Client: The target is a bacterial triosephosphate isomerase: MRKPIIAANWKLHKTQEEATAFLNDFREKVKYISEVEIGLGPTFTSLETVAEGTKGTGIKVCAQNVYFEDEGAFTGEVSPGMLAEVGTDYVIVGHSERRQIFGETDRAINKKIHAVFDHGMKPILCIGETEEQRADGKTESVLRNQLKIDLRGLTEDQAGEMIVAYEPIWAIGTGESASPEDAQAGCKFSRDQVREIVGEQAGDSVRLQYGGSIKPHNAEELMSQPDIDGGLIGSASLDPGSFAEIISITEELYK

The starting design is a 93-residue minibinder: SEGGNEPLSEEEKGELVAKLEELKALVEEDRMQEALALVQEQAQALIDAGKSFDARQQLANIIFAVQERINNPGVDIQEIVEDIEDAIEFIES

Predicted structure:
Amino acid sequence: MRKPIIAANWKLHKTQEEATAFLNDFREKVKYISEVEIGLGPTFTSLETVAEGTKGTGIKVCAQNVYFEDEGAFTGEVSPGMLAEVGTDYVIVGHSERRQIFGETDRAINKKIHAVFDHGMKPILCIGETEEQRADGKTESVLRNQLKIDLRGLTEDQAGEMIVAYEPIWAIGTGESASPEDAQAGCKFSRDQVREIVGEQAGDSVRLQYGGSIKPHNAEELMSQPDIDGGLIGSASLDPGSFAEIISITEELYK
Amino acid sequence: SEGGNEPLSEEEKGELVAKLEELKALVEEDRMQEALALVQEQAQALIDAGKSFDARQQLANIIFAVQERINNPGVDIQEIVEDIEDAIEFIES
């Protein structure tokens, strides 16, 4: 059975002081969680603060981005070696906001994935269709195309160790969520594509997250789905109580 | 992104695929400056016509890959060929 993973994507929120305050509250709330892997994804400026504040807890540290070069004339970027040095466990790559706002291409995302693995971290790859693509009946062709490019050159072991977050773009940051049935269908199709593109064991092992709106009130229905192995949580992860509640609900399902 | 997102007709898809086959041949011959010019021209034509964000996204991916090869001769040409083949498959789907 795949171990569920609930990861916070704080996006453009929290100063270092606010991250410290979050940790002081949150660590106590989750200290007895054992069935759920927990990740926190702060901005780069708080990454070391979160890594230090989670030492010894089992809580994983996620970066929100990376550049695929080790060094060079790339003002403003952060290399995978820099992330590894501060204790990063996971790196979010290909998030819809980066694709939509910053124009990241699947080829660049594939390079980021390899760079993440080359430095001993694991990617959280985000994929998903827009509302228009869904309305046009293109969900499966979009997801297949993204995965074919993003996963190029990965071994079965690498693909089995990574996380793929299915983010229907129309359900991110709006308060809307896909129905549990639609979220499951997207995650299942994505698993089937990993199986087809890379291999059967990769498809069986890869952990699929739902990346749309997850709140305490819908977490049980979403996390009970057979191909949803957790979530990439946005706004609900900013409050330690709400985030811990989603984790606790998931813990109970896996006991 | 520019204005409209009108779908491509079957004829327009066929024309774009033909250009992508021409692009593939240029890439296979390592004629990357010509490949870049061709794919940029196609991307601009779609923008000017207000057509297909999906196709534009595929062309943007190919532009990135061709530029990478121009800047770094170590980039594997076959990977770019595969990017073009994946774009054709997506456009025809």

Where do they meet?

Consultant: Mainly the binder's third and fourth helices lie against a largely helical patch of the target, rich in positive side chains such as Arg107, Lys111, Lys148 and Arg152. All structures and outcomes here are computed, not measured. Each variant is compared with the current lead, initially the starting design.

Client: Does D54E leave the target bound more firmly?

Consultant: No, far less firmly, the predictions say. In helix 3, the binder's Asp54 hydrogen-bonds to target Gln133 and forms a salt bridge with Lys138. With glutamate, no reliable complex emerges. The charge is the same, so the extra length is the likely problem.

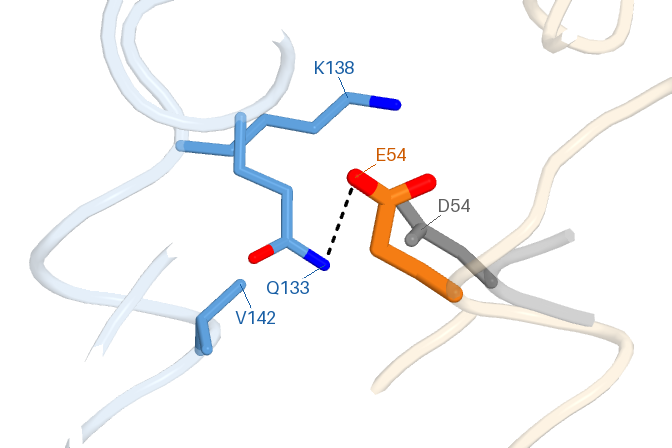
D54E beside target Gln133, Lys138 and Val142, with the old side chain gray, the new one orange and target residues blue. The close-ups each come from a single predicted structure, whose polar contacts are dashed; a bond that most other predictions lack is treated as absent in the text.

Client: Does D83E make the binder less effective?

Consultant: Yes, it is predicted to be less effective. Binder Asp83, in helix 4, pairs with target Arg152. Glutamate reaches both Arg152 and Arg107, but the binder's Glu82 loses its own bridge to Arg152. An added salt bridge can apparently come at a neighbor's expense.

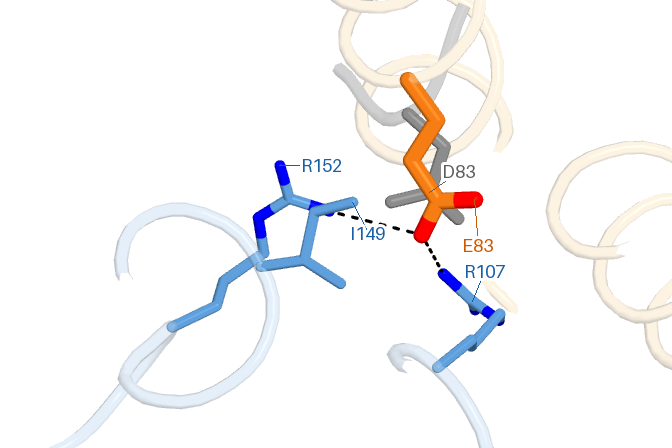
D83E with target Arg107, Ile149 and Arg152.

Client: Tell me whether the E82Q variant gains or loses affinity.

Consultant: Neither; predicted affinity is about the same, and the lead stays. Glutamine rests against target Arg152 where Glu82 formed a salt bridge, and binder Ala65 slips off target Arg107. This charge seems dispensable, perhaps because the binder's Asp83 and Asp86 also serve Arg152.

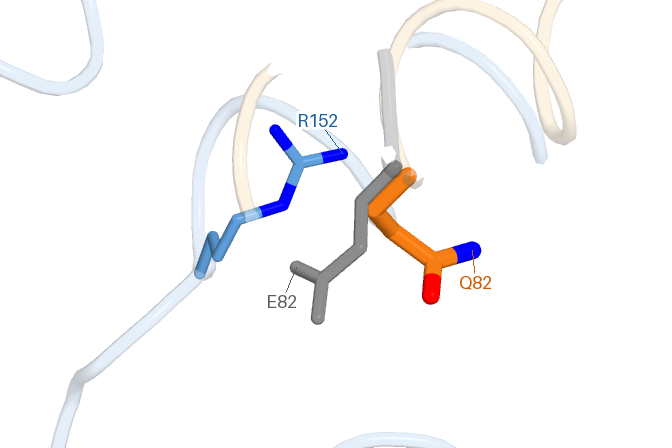
E82Q next to target Arg152.

Client: Would F90E strengthen the binder's grip?

Consultant: No, it greatly weakens the modelled grip. Binder Phe90, late in helix 4, covers target Ser141, Val142 and Asn145. Glutamate yields no dependable pose, plausibly because it removes a broad nonpolar face and brings a charge to a patch that cannot balance it.

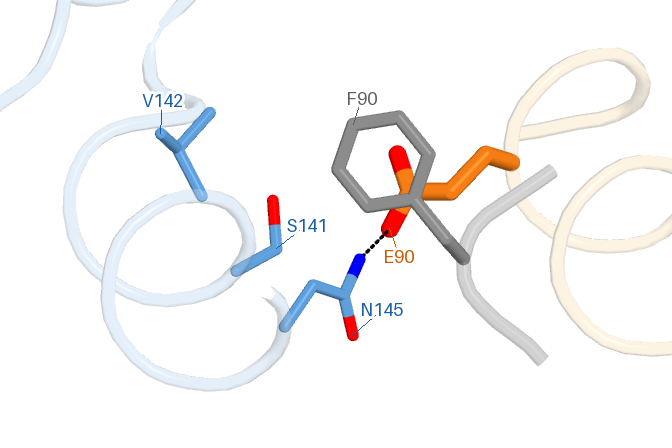
F90E against target Ser141, Val142 and Asn145.

Client: Would swapping the current lead for D83F improve our hit?

Consultant: No, it is a predicted setback. The ring lies on target Arg107 and Ile149 but gives up the bridge to Arg152. Binder Asp86 also loses that arginine, while Glu79 picks it up. With glutamate worse too, the short aspartate seems to fit this charge network best.

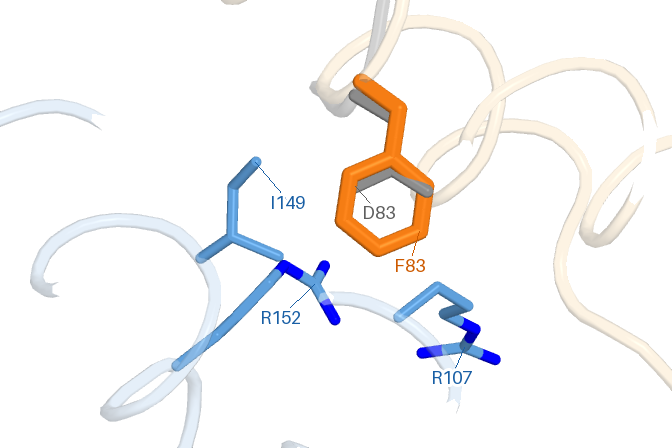
D83F among target Arg107, Ile149 and Arg152.

Client: Is the binder improved by F64D?

Consultant: It appears not; computed binding worsens. Binder Phe64, in helix 3, nestles among target Phe68, Arg107, Ala108 and Lys111. Aspartate instead touches and hydrogen-bonds to target Thr105, and three helix 4 salt bridges disappear. Even near positive residues, the ring's packing seems worth more than a negative charge.

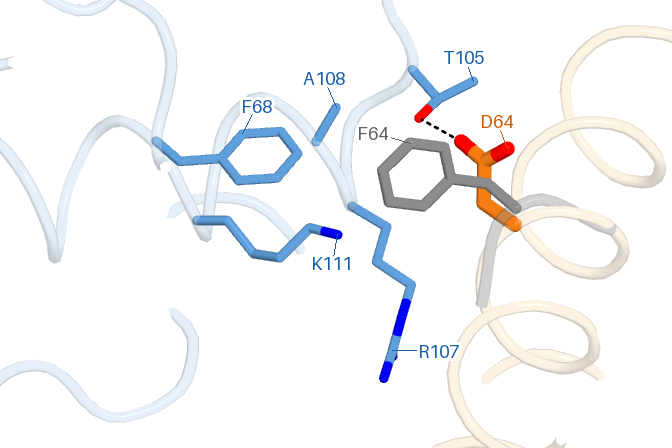
F64D with target Phe68, Thr105, Arg107, Ala108 and Lys111.

Client: Does A60T leave the target held more firmly?

Consultant: No, about as firmly in the model, so it is not kept. Alanine and threonine at this helix 3 position both just graze target Thr105. Binder Glu79 gains some packing on target Arg107, to no evident benefit.

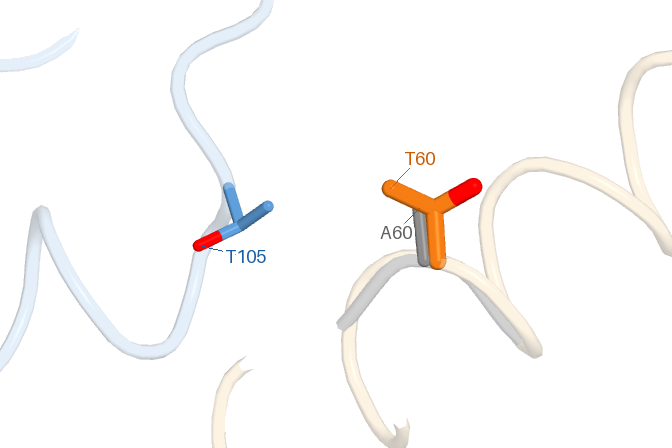
A60T near target Thr105.

Client: Does A65F render the binder less effective?

Consultant: No, it is predicted to be far more effective and becomes the current lead. Binder Ala65, in helix 3, already touches target Arg107, as does the new ring. An aromatic face can cover much more of an arginine and attract its positive charge, which may explain the gain. Binder Asp54 and Asp83 also settle against target Gln133 and Ile149, respectively.

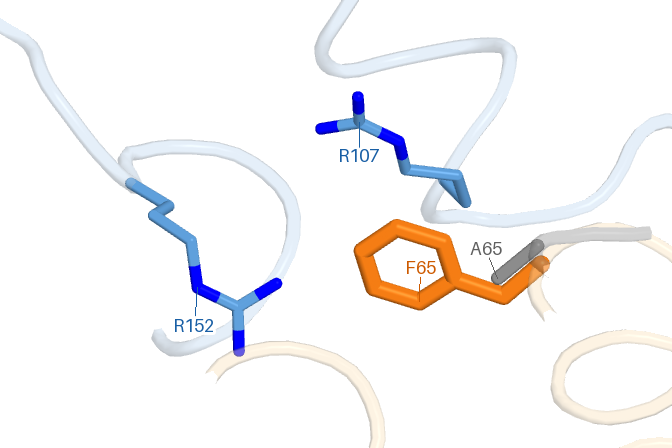
A65F with target Arg107 and Arg152.

Client: Does the Q58F/D86R variant gain or lose affinity?

Consultant: It loses a great deal of predicted affinity, and no trustworthy complex forms. In the lead, binder Gln58 hydrogen-bonds to target Asn145, and Asp86 pairs with target Lys148. Phenylalanine cannot make that hydrogen bond, and arginine would face a like charge. Either replacement, or both, could be responsible.

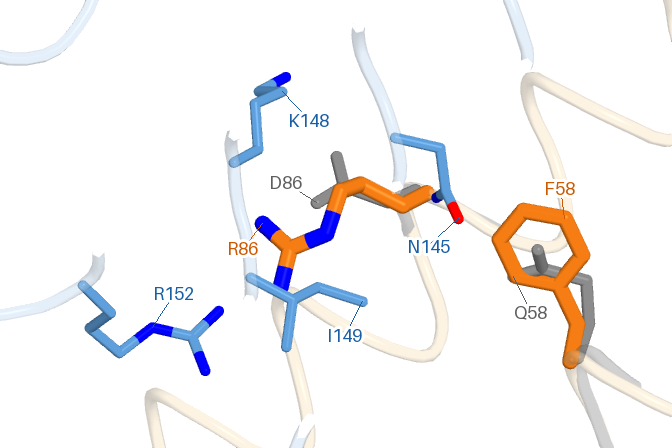
Q58F/D86R laid onto the earlier design's pose, with target Asn145, Lys148, Ile149 and Arg152.

Client: Would L38F/Q57R tighten the grip?

Consultant: Yes, it strengthens predicted binding, and both replacements join A65F in the current lead. Binder position 38, in helix 2, has no consistent target contact before or after. In helix 3, Gln57 brushes target Gln133, whereas Arg57 brushes Gln100. Binder Asp86 gains a backbone hydrogen bond to target Asn145. These small changes do not clearly explain the gain, and neither replacement can take sole credit.

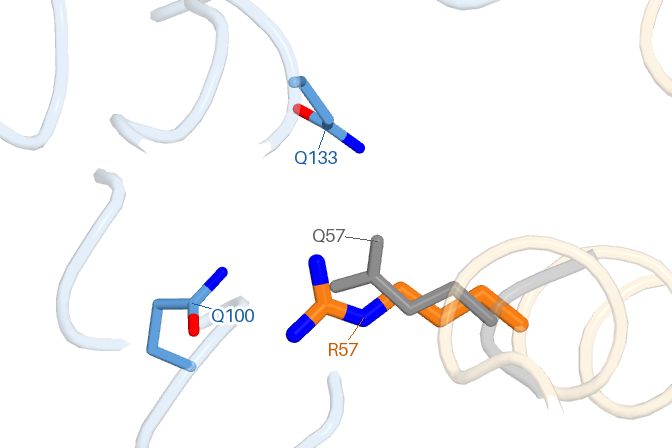
Q57R with target Gln100 and Gln133.

Client: Would moving to R57K/Q58E improve our hit?

Consultant: No, it is a large predicted setback, with no credible pose. Lysine keeps the charge of binder Arg57, which only skims target Gln100. Glutamate replaces the Gln58 amide that bonds to target Asn145, and it can accept hydrogen bonds but not donate them. That makes Q58E the likelier cause, though the pair is not separated.

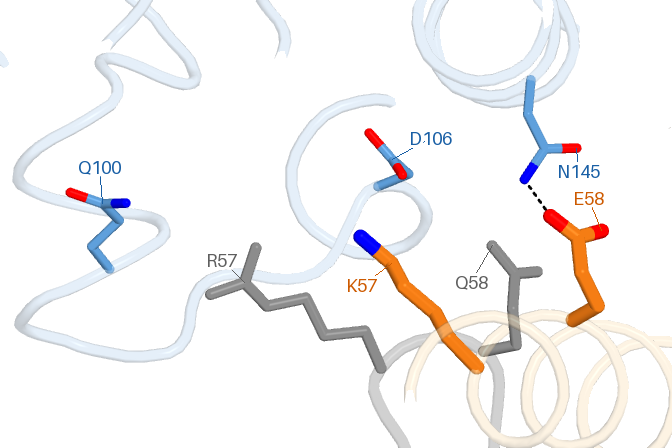
R57K/Q58E with target Gln100, Asp106 and Asn145.

Client: Is the binder improved by E68R?

Consultant: It appears not; modelled binding is far worse. In the lead, Glu68 on helix 3 forms salt bridges with target Arg107 and Lys111. Arginine leaves no convincing complex, presumably because it turns both attractions into repulsion.

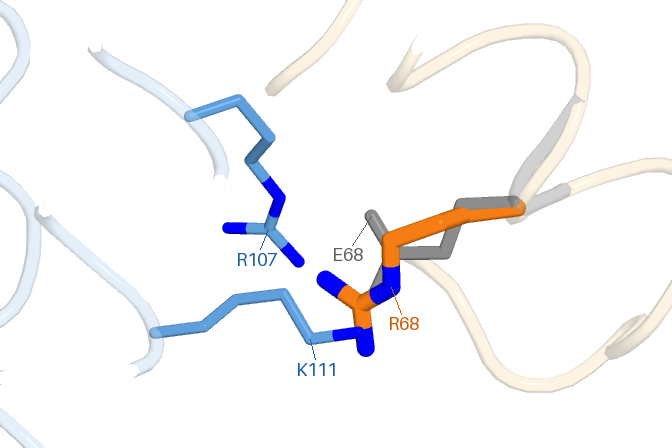
E68R laid onto the earlier design's pose, beside target Arg107 and Lys111.

Client: Does D86Y leave the target bound more firmly?

Consultant: Yes, more firmly by prediction, so it is added to the current lead. Binder Asp86 bridges to target Lys148 and Arg152. Tyrosine gives up both bridges, keeps the packing on Lys148 and the backbone bond to Asn145, and adds contact with Ile149. Binder Glu89 also loses its bridge to Lys148. Covering nonpolar surface seems to outweigh these charge pairs, for which water competes.

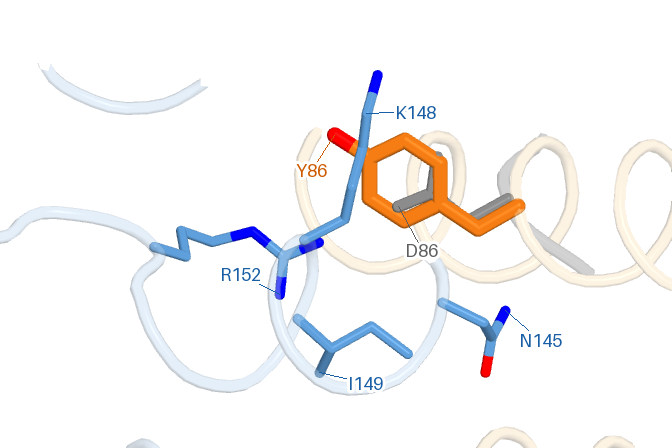
D86Y with target Asn145, Lys148, Ile149 and Arg152.

Client: Does Q58L/E89D make the binder less effective?

Consultant: Yes, less effective in the predictions. Leucine hardly reaches target Asn145, losing the Gln58 hydrogen bond, and the shorter Asp89 in helix 4 loses the Glu89 bridge to target Arg144. Binder Tyr86 and Phe90 also let go of Asn145, and Ser93 of target Ser141. That end of the interface seems to loosen, through either replacement or both.

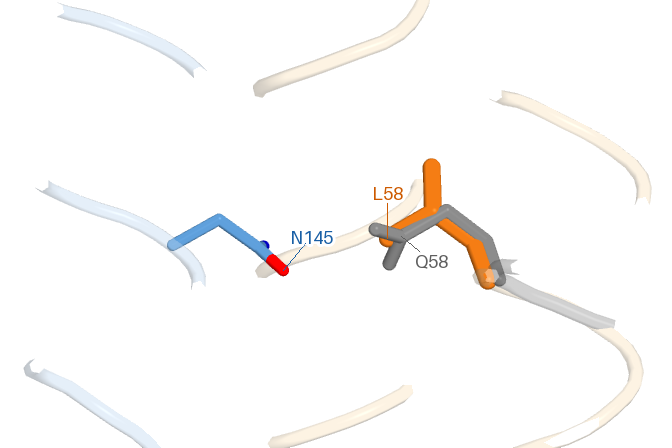
Q58L beside target Asn145.

Client: Does the N61W variant gain or lose affinity?

Consultant: It loses predicted affinity heavily. Binder Asn61, in helix 3, sits against target Thr105 and hydrogen-bonds to the backbone of Asp106 and Arg107. Tryptophan gives no reliable pose; it is probably too bulky to approach the backbone and reproduce those bonds.

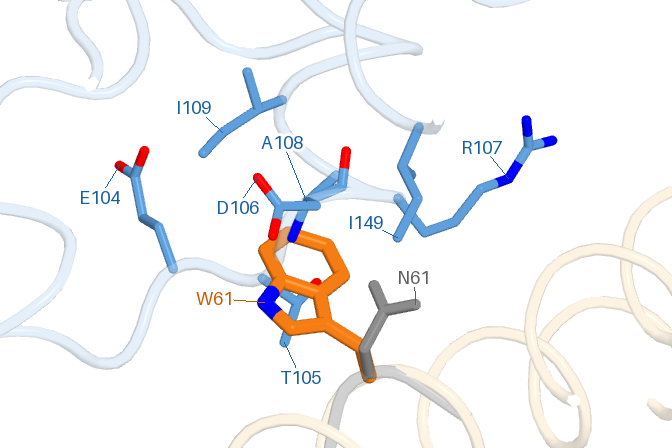
N61W laid onto the earlier design's pose, with target Thr105, Asp106, Arg107 and Ile149 among the residues drawn.

Client: Would N61R strengthen the grip?

Consultant: No, the computed grip is much weaker, again without a dependable complex. Arginine can donate hydrogen bonds, but it is long and brings a positive charge near target Arg107. Both replacements suggest that the bonds to the target backbone need a compact side chain like asparagine.

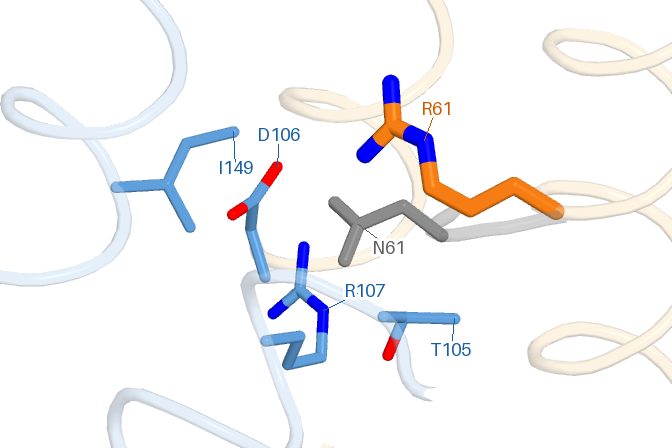
N61R with target Thr105, Asp106, Arg107 and Ile149.

Client: Which design is best overall?

Consultant: The L38F/Q57R/A65F/D86Y design, predicted to bind far better than the start, with a confidently modelled interface: SEGGNEPLSEEEKGELVAKLEELKALVEEDRMQEALAFVQEQAQALIDAGKSFDARRQLANIIFFVQERINNPGVDIQEIVEDIEYAIEFIES

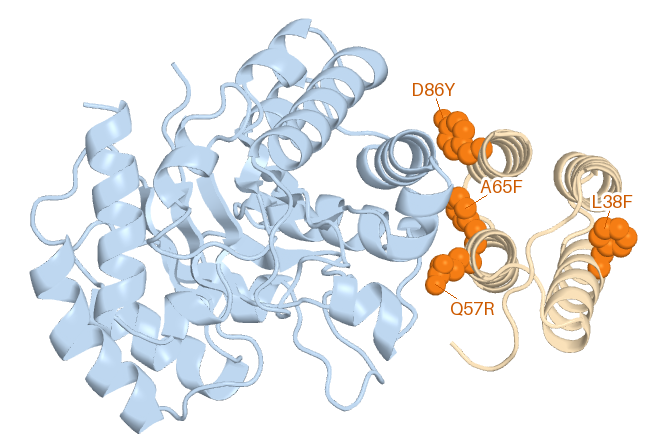
The whole final complex, target pale blue and binder pale orange, with side chains that differ from the start as orange spheres.

Client: What does this target want from a binder?

Consultant: The predictions favor aromatic side chains at four binder positions: Phe64 among target Phe68, Arg107 and Ala108; Phe65 on Arg107; Tyr86 on Lys148 and Ile149; and Phe90 on Ser141, Val142 and Asn145.

They also favor closely fitted polar groups: binder Asn61 against the target backbone, Asp54 at target Gln133, and Asp83 at target Arg152. Binder Glu68 suits the target's Arg107 and Lys111. The binder's Gln58 and Glu89 look worth keeping, and Phe38 and Arg57 help as a pair, but none of these four is tested alone. Binder positions 60 and 82 tolerate modest changes.

The predictions argue against acids at binder positions 64 and 90, longer side chains at 54, 61 and 83, and a positive charge at 68. Although the site is positive, they do not simply reward more salt bridges: at position 86, a ring does better than an acid.